# Fitting a nanobody to an archaeal DUF11 protein

An arginine on one strand of the target, a DUF11 domain-containing protein from Archaea, lay where the three binding loops of the starting nanobody met. Arginine offers a binder two kinds of chemistry: a hydrocarbon stem to lean against, and a positive tip for hydrogen bonds and salt bridges.

Target sequence: MYYIFTKRVAIRKETFKLKYSTDGVSEFKVLLHLKNNTNKPIKDITIIDVLPKLIQPRTNFGTLHPSGIERGDKGIRIMWKIPELVSGEERIISYEVDAQFKIIGDISLPKATVKYKNKNNRAIHISSNSAKVVSGIMVEESSPGDRPATKRR

Starting nanobody: EVQLQASGGGFVQPGGSLRLSCAASGATSIFSRMGWFRQAPGKEREFVSAIVTGGGTTHYYADSVKGRFTISRDNSKNTVYLQMNSLRAEDTATYYCAWSRFWNRRNKYDYWGQGTQVTVSS

This is the structural model for those sequences.
Amino acid sequence: MYYIFTKRVAIRKETFKLKYSTDGVSEFKVLLHLKNNTNKPIKDITIIDVLPKLIQPRTNFGTLHPSGIERGDKGIRIMWKIPELVSGEERIISYEVDAQFKIIGDISLPKATVKYKNKNNRAIHISSNSAKVVSGIMVEESSPGDRPATKRR
Amino acid sequence: EVQLQASGGGFVQPGGSLRLSCAASGATSIFSRMGWFRQAPGKEREFVSAIVTGGGTTHYYADSVKGRFTISRDNSKNTVYLQMNSLRAEDTATYYCAWSRFWNRRNKYDYWGQGTQVTVSS
């Protein structure tokens, strides 16, 4: 069965709500979990994440800063580089985003992609799962935290 | 919260030049849009120029100022400038800078400066 083959390099993508702002913009955190479940090191690792037009990154990155951020016609492309992951090592990349919701609903985030070289110096490409960010103005006037606050400009 | 400080206005004769500045602080977006708008007494606020900040540079101009006004930025100071050449009496207005969280959103700016007066008269 496929789950028996967990001894591989894998990347997982998660999103967490940070707060809802008035005016239809909400803040989320994105986490990318890259794990080397093989018994060999991997090298020359490039991680790419893409944000659709309604979502853009904030300046709040985790301990690993992107090597590049580019605007394009279809959205924003973020790149990180990691020289090496040894056997069993996990790296967590985090960044924050602002998501523009014109109506109540969700926005799909594309899969993150990773390129790396295995022990034999061959290039390997993998992808994460897809993720979503979900809109919501839950209360007109609410306490700080996970619940959105309703405000006028 | 983004705070915007506009400056550089003044009195100038027709055909003269002025350079407006808008310094932004507190920005949290990697890419954003900064714009200049103007409003004369009794008239509606109108778009003048905009620049996308962060990453590559894209400039936008209203037809009435194209070729006479140049928008630019200083990345190190998070400041945009509007160089206004060949000024005309019609350019007399209060000029406001504005900031949008989203580089690709043209119909809404989240924060506005207090404005700086430009008067073009003989």

All structures were predicted, and every effect on binding was computed from them rather than measured. Residues are numbered sequentially along each chain, not by an antibody scheme.

The arginine was target R71. The binder's CDR1 loop lay along target Q56 to F61 and reached I69 and I76, while CDR3 extended to target D23, V25 and Q100. Each trial edited the incumbent, the best design up to that point.

## The aromatic residues beside target R71

Trial 1 changed F to W at position 31, which, according to the structural model, decreased binding. Binder F31 had rested against target I69, E70, R71 and I76. The variant could not be placed reliably on the target, so its contacts were unknown, but the larger indole may have been too bulky for that space.

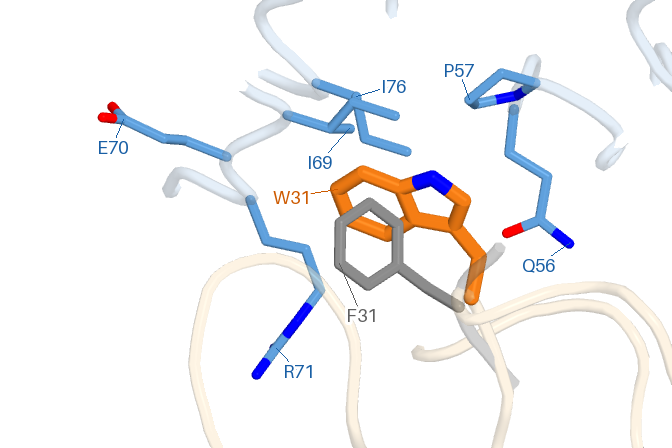
F to W at position 31, overlaid on the earlier pose near target I69, R71 and I76, with the old side chain gray, the new one orange and target residues blue. In every panel, a dashed line is a polar contact in that particular model; a bond that most other predictions lack is treated as absent in the text.

Trial 2 combined S to P at position 29 with W to F at position 103, and in the prediction this seemed to hurt binding badly. Binder S29 had hydrogen-bonded to target Q56, and binder W103 had leaned on target R71. No dependable pose emerged. Proline removes a hydroxyl and constrains the backbone, while phenylalanine offers less surface, but this trial could not separate their effects.

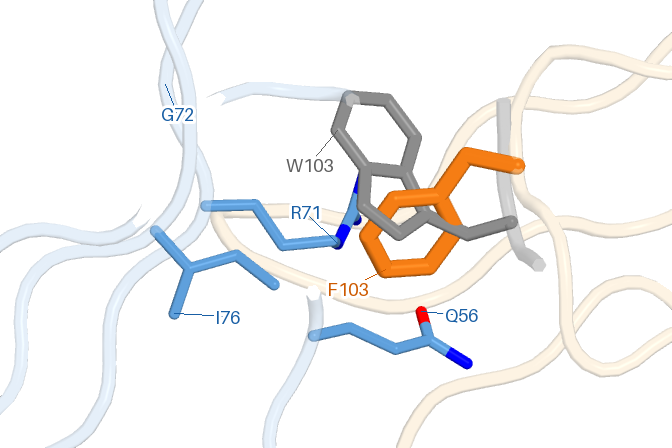
W to F at position 103, overlaid on the earlier pose near target Q56, R71 and I76.

## CDR2 and the edges of the site

Given T to E at position 58, the variant in trial 3 was expected to surpass the incumbent in binding. Binder T58 had made no consistent contact, whereas E58 formed a salt bridge with target R71. The backbone hydrogen bond to that arginine also moved from binder G56 to G55. Glutamate probably helped by supplying both reach and a complementary charge, and the edit was carried forward.

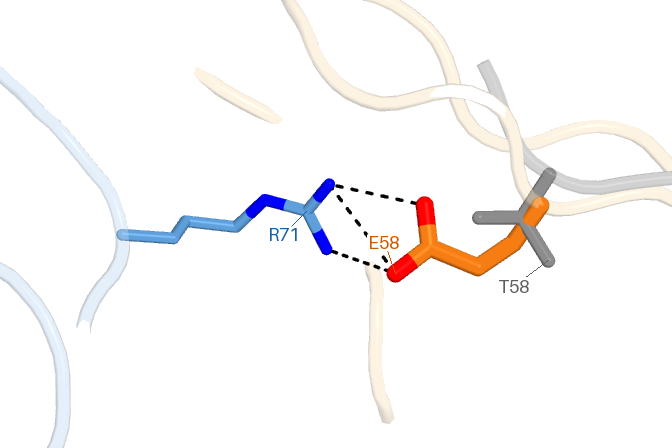
T to E at position 58 beside target R71, with the old binder overlaid on the new pose.

In trial 4, the binder with G to Q at position 55 and N to E at position 104 was predicted to bind far less avidly than the incumbent. The backbone of binder G55 had bonded to target R71, and binder N104 to the backbone of target K53. The variant's placement was uncertain. Losing glycine's flexibility or asparagine's hydrogen-bond donor could each have contributed.

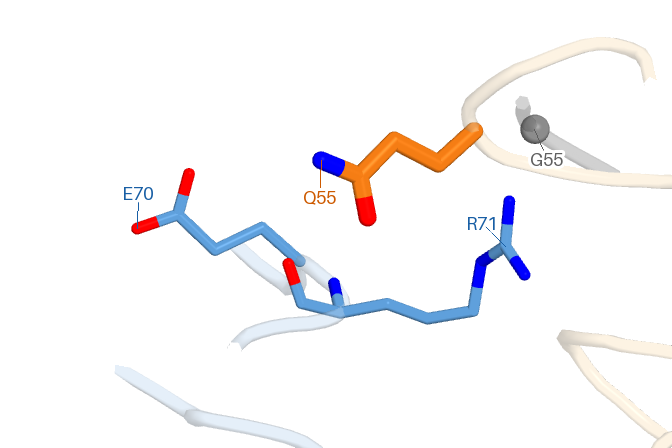
G to Q at position 55, overlaid on the earlier pose near target E70 and R71.

Trial 5, Y to K at position 109, was predicted to leave the nanobody much less able to bind. In the incumbent, binder Y109 had touched target D146 and hydrogen-bonded to it. Lysine might seem a natural partner for aspartate, yet no convincing complex formed. Perhaps the aromatic ring had helped support CDR3.

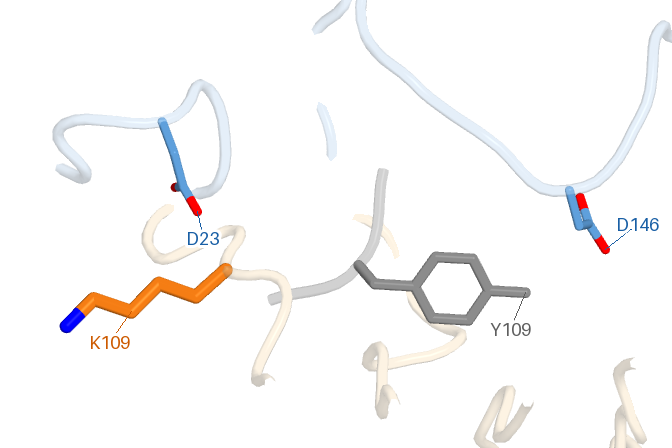
Y to K at position 109, overlaid on the earlier pose with target D23 and D146.

## The loops around target Q56

Trial 6 paired A to V at position 27 with F to L at position 102, and according to the model the pair increased binding. Binder residue 27 only grazed target T59 before and after. Binder F102 had covered target V25, Q56, D98 and Q100, of which L102 kept Q56 and Q100.

Nearby, binder I30 gained a backbone hydrogen bond with target P57 and packing against F61. Target Q56 gained a backbone hydrogen bond from binder W103 and lost its bond to binder S29. The loops may have settled more favorably, though neither edit could be credited alone. Both were kept.

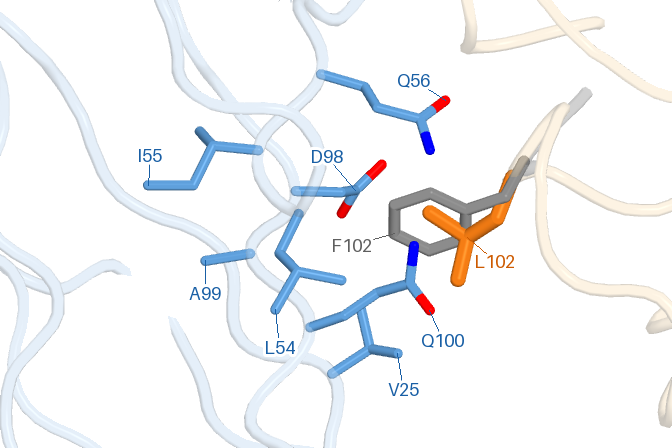
F to L at position 102 among target V25, Q56, D98 and Q100.

Trial 7 made F to Y at position 31 and W to F at position 103, which together seemed to hurt predicted binding severely. Binder F31 had sat against target I69, R71 and I76, and binder W103 against target Q56 and R71. The new contacts could not be established. A tyrosine hydroxyl might be costly beside isoleucines, but the second edit left that explanation untested.

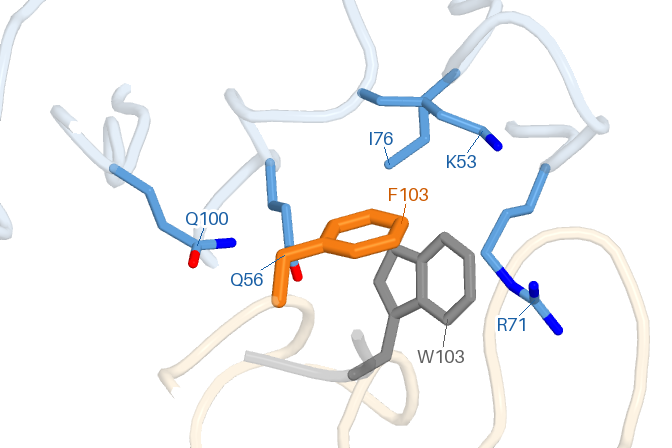
W to F at position 103, overlaid on the earlier pose near target Q56, R71 and I76.

Given N to W at position 104, the trial 8 variant was expected to roughly equal the incumbent in binding. Binder N104 had hydrogen-bonded to target Q56, Q100 and the K53 backbone. Tryptophan kept the Q100 bond and spread over target L54, I55 and Q56, but Q56 lost its packing with binder L102 and its backbone bond with binder W103. Gains and losses apparently cancelled, and the incumbent stayed.

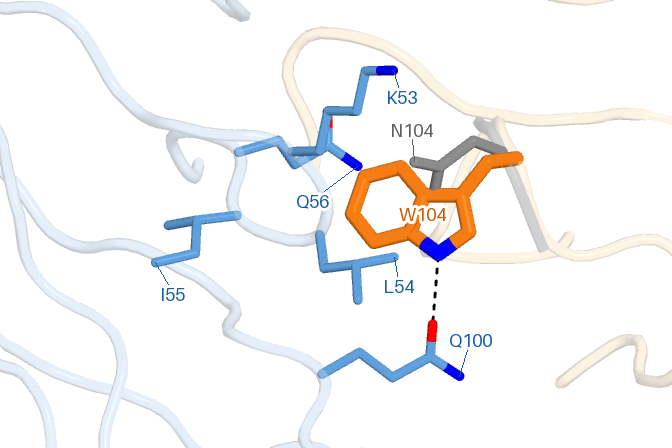
N to W at position 104 beside target K53, L54, I55, Q56 and Q100.

## CDR2, CDR1 and the start of CDR3

In trial 9, the binder with T to M at position 57 was predicted to bind about as avidly as the incumbent. Binder T57 had only brushed target R71, and methionine found no lasting partner. Little seemed to be at stake there, and the edit was not kept.

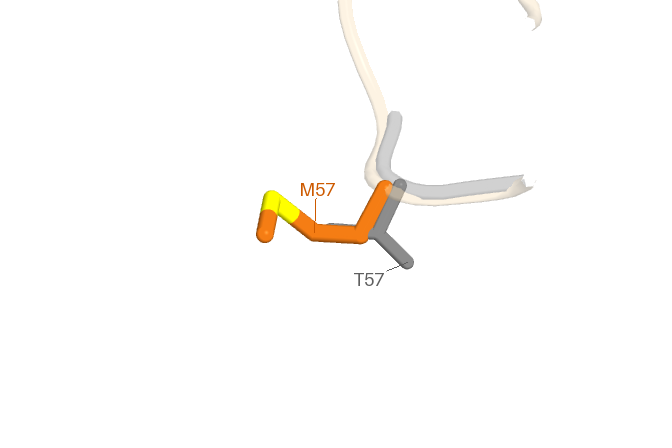
T to M at position 57, with no target residue near enough to be drawn.

Trial 10, I to L at position 30 with G to E at position 56, left the modelled nanobody far less able to bind. Binder I30 had nestled among target P57, T59, F61 and I69, while binder G56 had scarcely reached target R71. No trustworthy pose remained. Leucine's different branching may have fitted poorly, or glutamate may have disturbed the glycine-rich CDR2 turn.

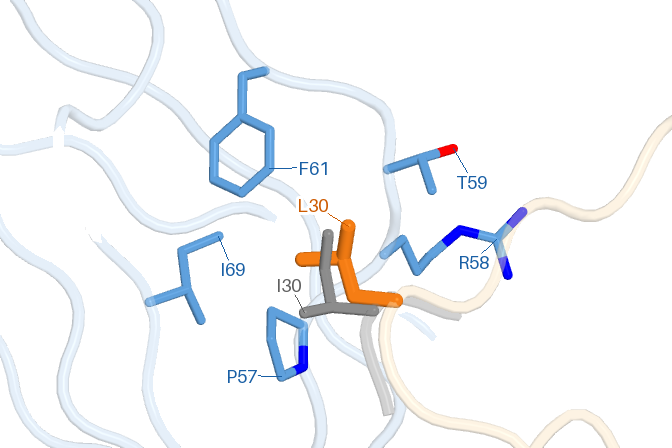
I to L at position 30 among target P57, T59, F61 and I69.

Trial 11 changed R to P at position 101, which, according to the model, greatly decreased binding. Binder R101 had formed a salt bridge with target D23 and lain against V25. Proline lacks the charge and reach for that role and may also have bent CDR3, which could explain why the variant had no well-defined position.

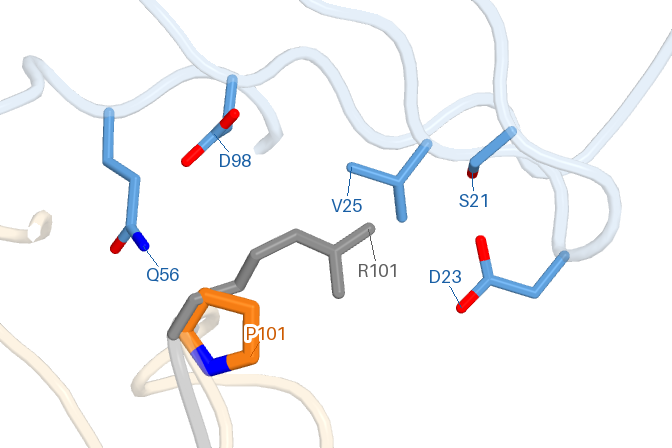
R to P at position 101 near target S21, D23, V25 and Q56.

In trial 12, I to N at position 30 seemed very damaging to predicted binding. Binder I30 had combined a backbone bond to target P57 with packing against P57, T59, F61 and I69, whereas the variant could not be placed with confidence. This lone edit suggested that a polar amide was a poor match for that largely nonpolar patch.

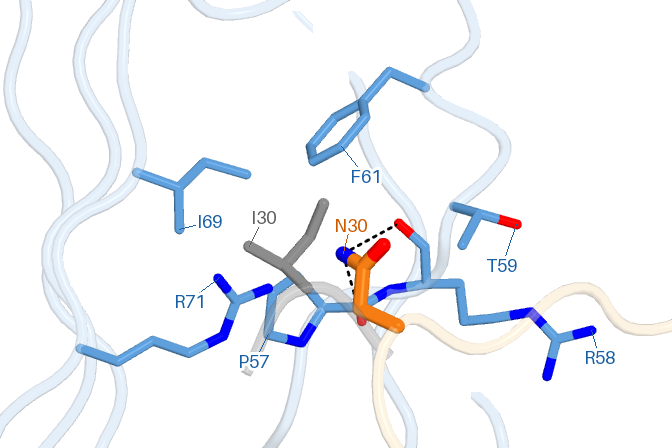
I to N at position 30 among target P57, T59, F61 and I69.

Given T to L at position 28, the trial 13 variant was expected to fall far short of the incumbent in binding. Binder T28 had shared a backbone-to-backbone hydrogen bond with target T59, and the variant yielded no reliable complex. Leucine has the same backbone groups, so the contacts did not explain the loss.

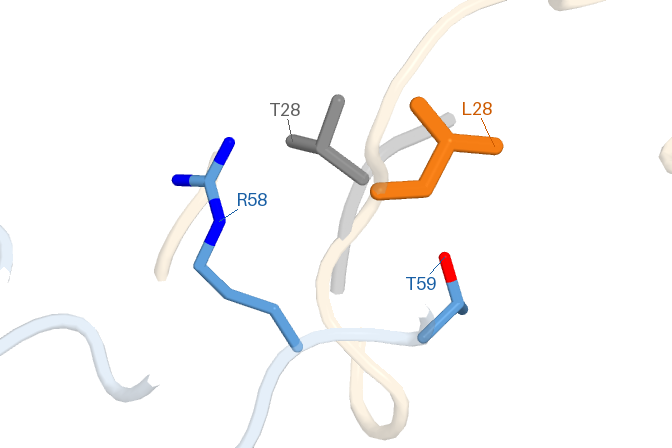
T to L at position 28 beside target R58 and T59.

## The tip and flank of CDR3

In trial 14, the binder with W to F at position 103 and N to W at position 104 was predicted to bind more avidly than the incumbent. The pose shifted. Binder F103 lacked the old backbone bond to target Q56, but still lay against Q56 and R71 and now reached I76. Binder W104 traded hydrogen bonds to target K53 and Q56 for packing on L54, I55 and Q56, keeping the Q100 bond. Binder L102 lost contact with target Q56.

Since W104 alone had changed little, the smaller ring at position 103 may have let its bulky neighbor settle. F103 had also appeared in two much poorer variants, so its value seemed to depend on the accompanying edit. Both edits were carried forward.

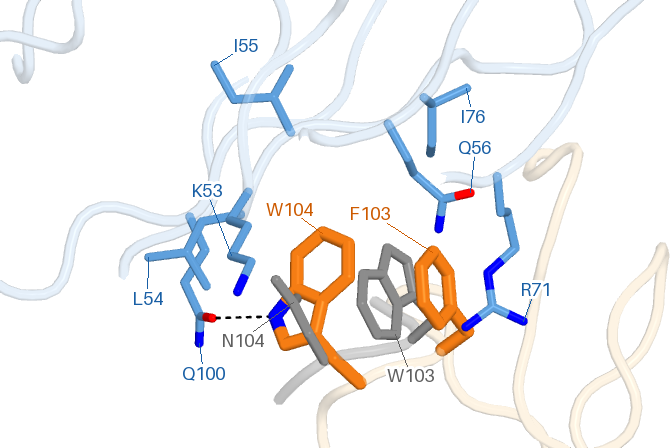
W to F at position 103 and N to W at position 104, with target L54, I55, Q56, R71, I76 and Q100.

Trial 15, R to Y at position 105 with Y to A at position 109, was predicted to leave the nanobody much less able to bind. Binder R105 had made a salt bridge with target D23, while binder Y109 no longer had a stable target contact. No credible pose was found. The lost charge was one possible cause, but both replacements of Y109 had accompanied large losses, so a structural role for its ring remained plausible.

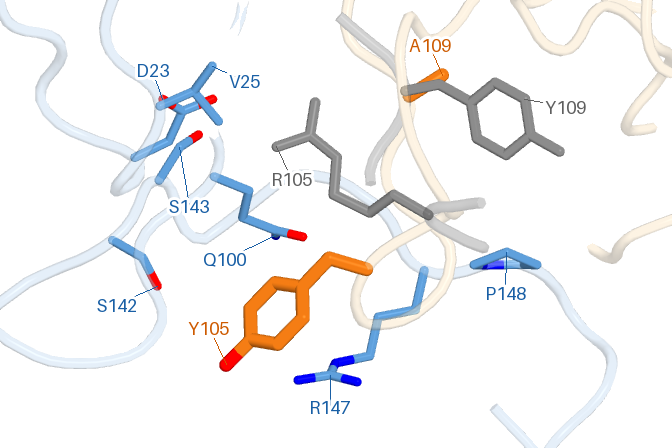
R to Y at position 105 and Y to A at position 109, overlaid on the earlier pose with target D23, V25 and Q100.

## The whole interface

The best design came from trial 14 and carried V27, E58, L102, F103 and W104. Its interface was modelled with confidence, and it was predicted to bind far better than the starting nanobody.

Final nanobody: EVQLQASGGGFVQPGGSLRLSCAASGVTSIFSRMGWFRQAPGKEREFVSAIVTGGGTEHYYADSVKGRFTISRDNSKNTVYLQMNSLRAEDTATYYCAWSRLFWRRNKYDYWGQGTQVTVSS

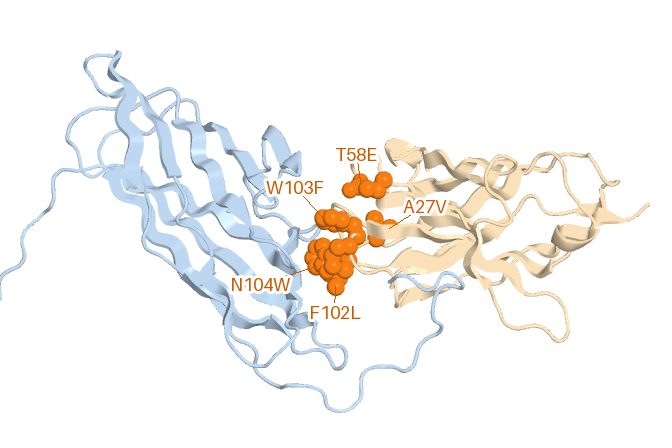
The final complex, with the target pale blue, the binder pale orange and side chains that differ from the start as orange spheres.

In CDR1, the predictions favored keeping threonine at 28 beside target T59, isoleucine at 30 against target P57, F61 and I69, and phenylalanine at 31 against target I69, R71 and I76. They also favored complementary charges, with glutamate at binder position 58 facing target R71 and arginines at 101 and 105 facing target D23. At binder positions 102 to 104, they preferred leucine, phenylalanine and tryptophan as a group, covering the surface around target Q56 and Q100.

The predictions argued against a polar residue at binder position 30, a larger ring at 31, leucine at 28, proline at 101 and lysine at 109. Proline at 29, glutamate at 104 and replacements for the glycines at 55 and 56 also warranted caution, although each was tried only alongside another edit.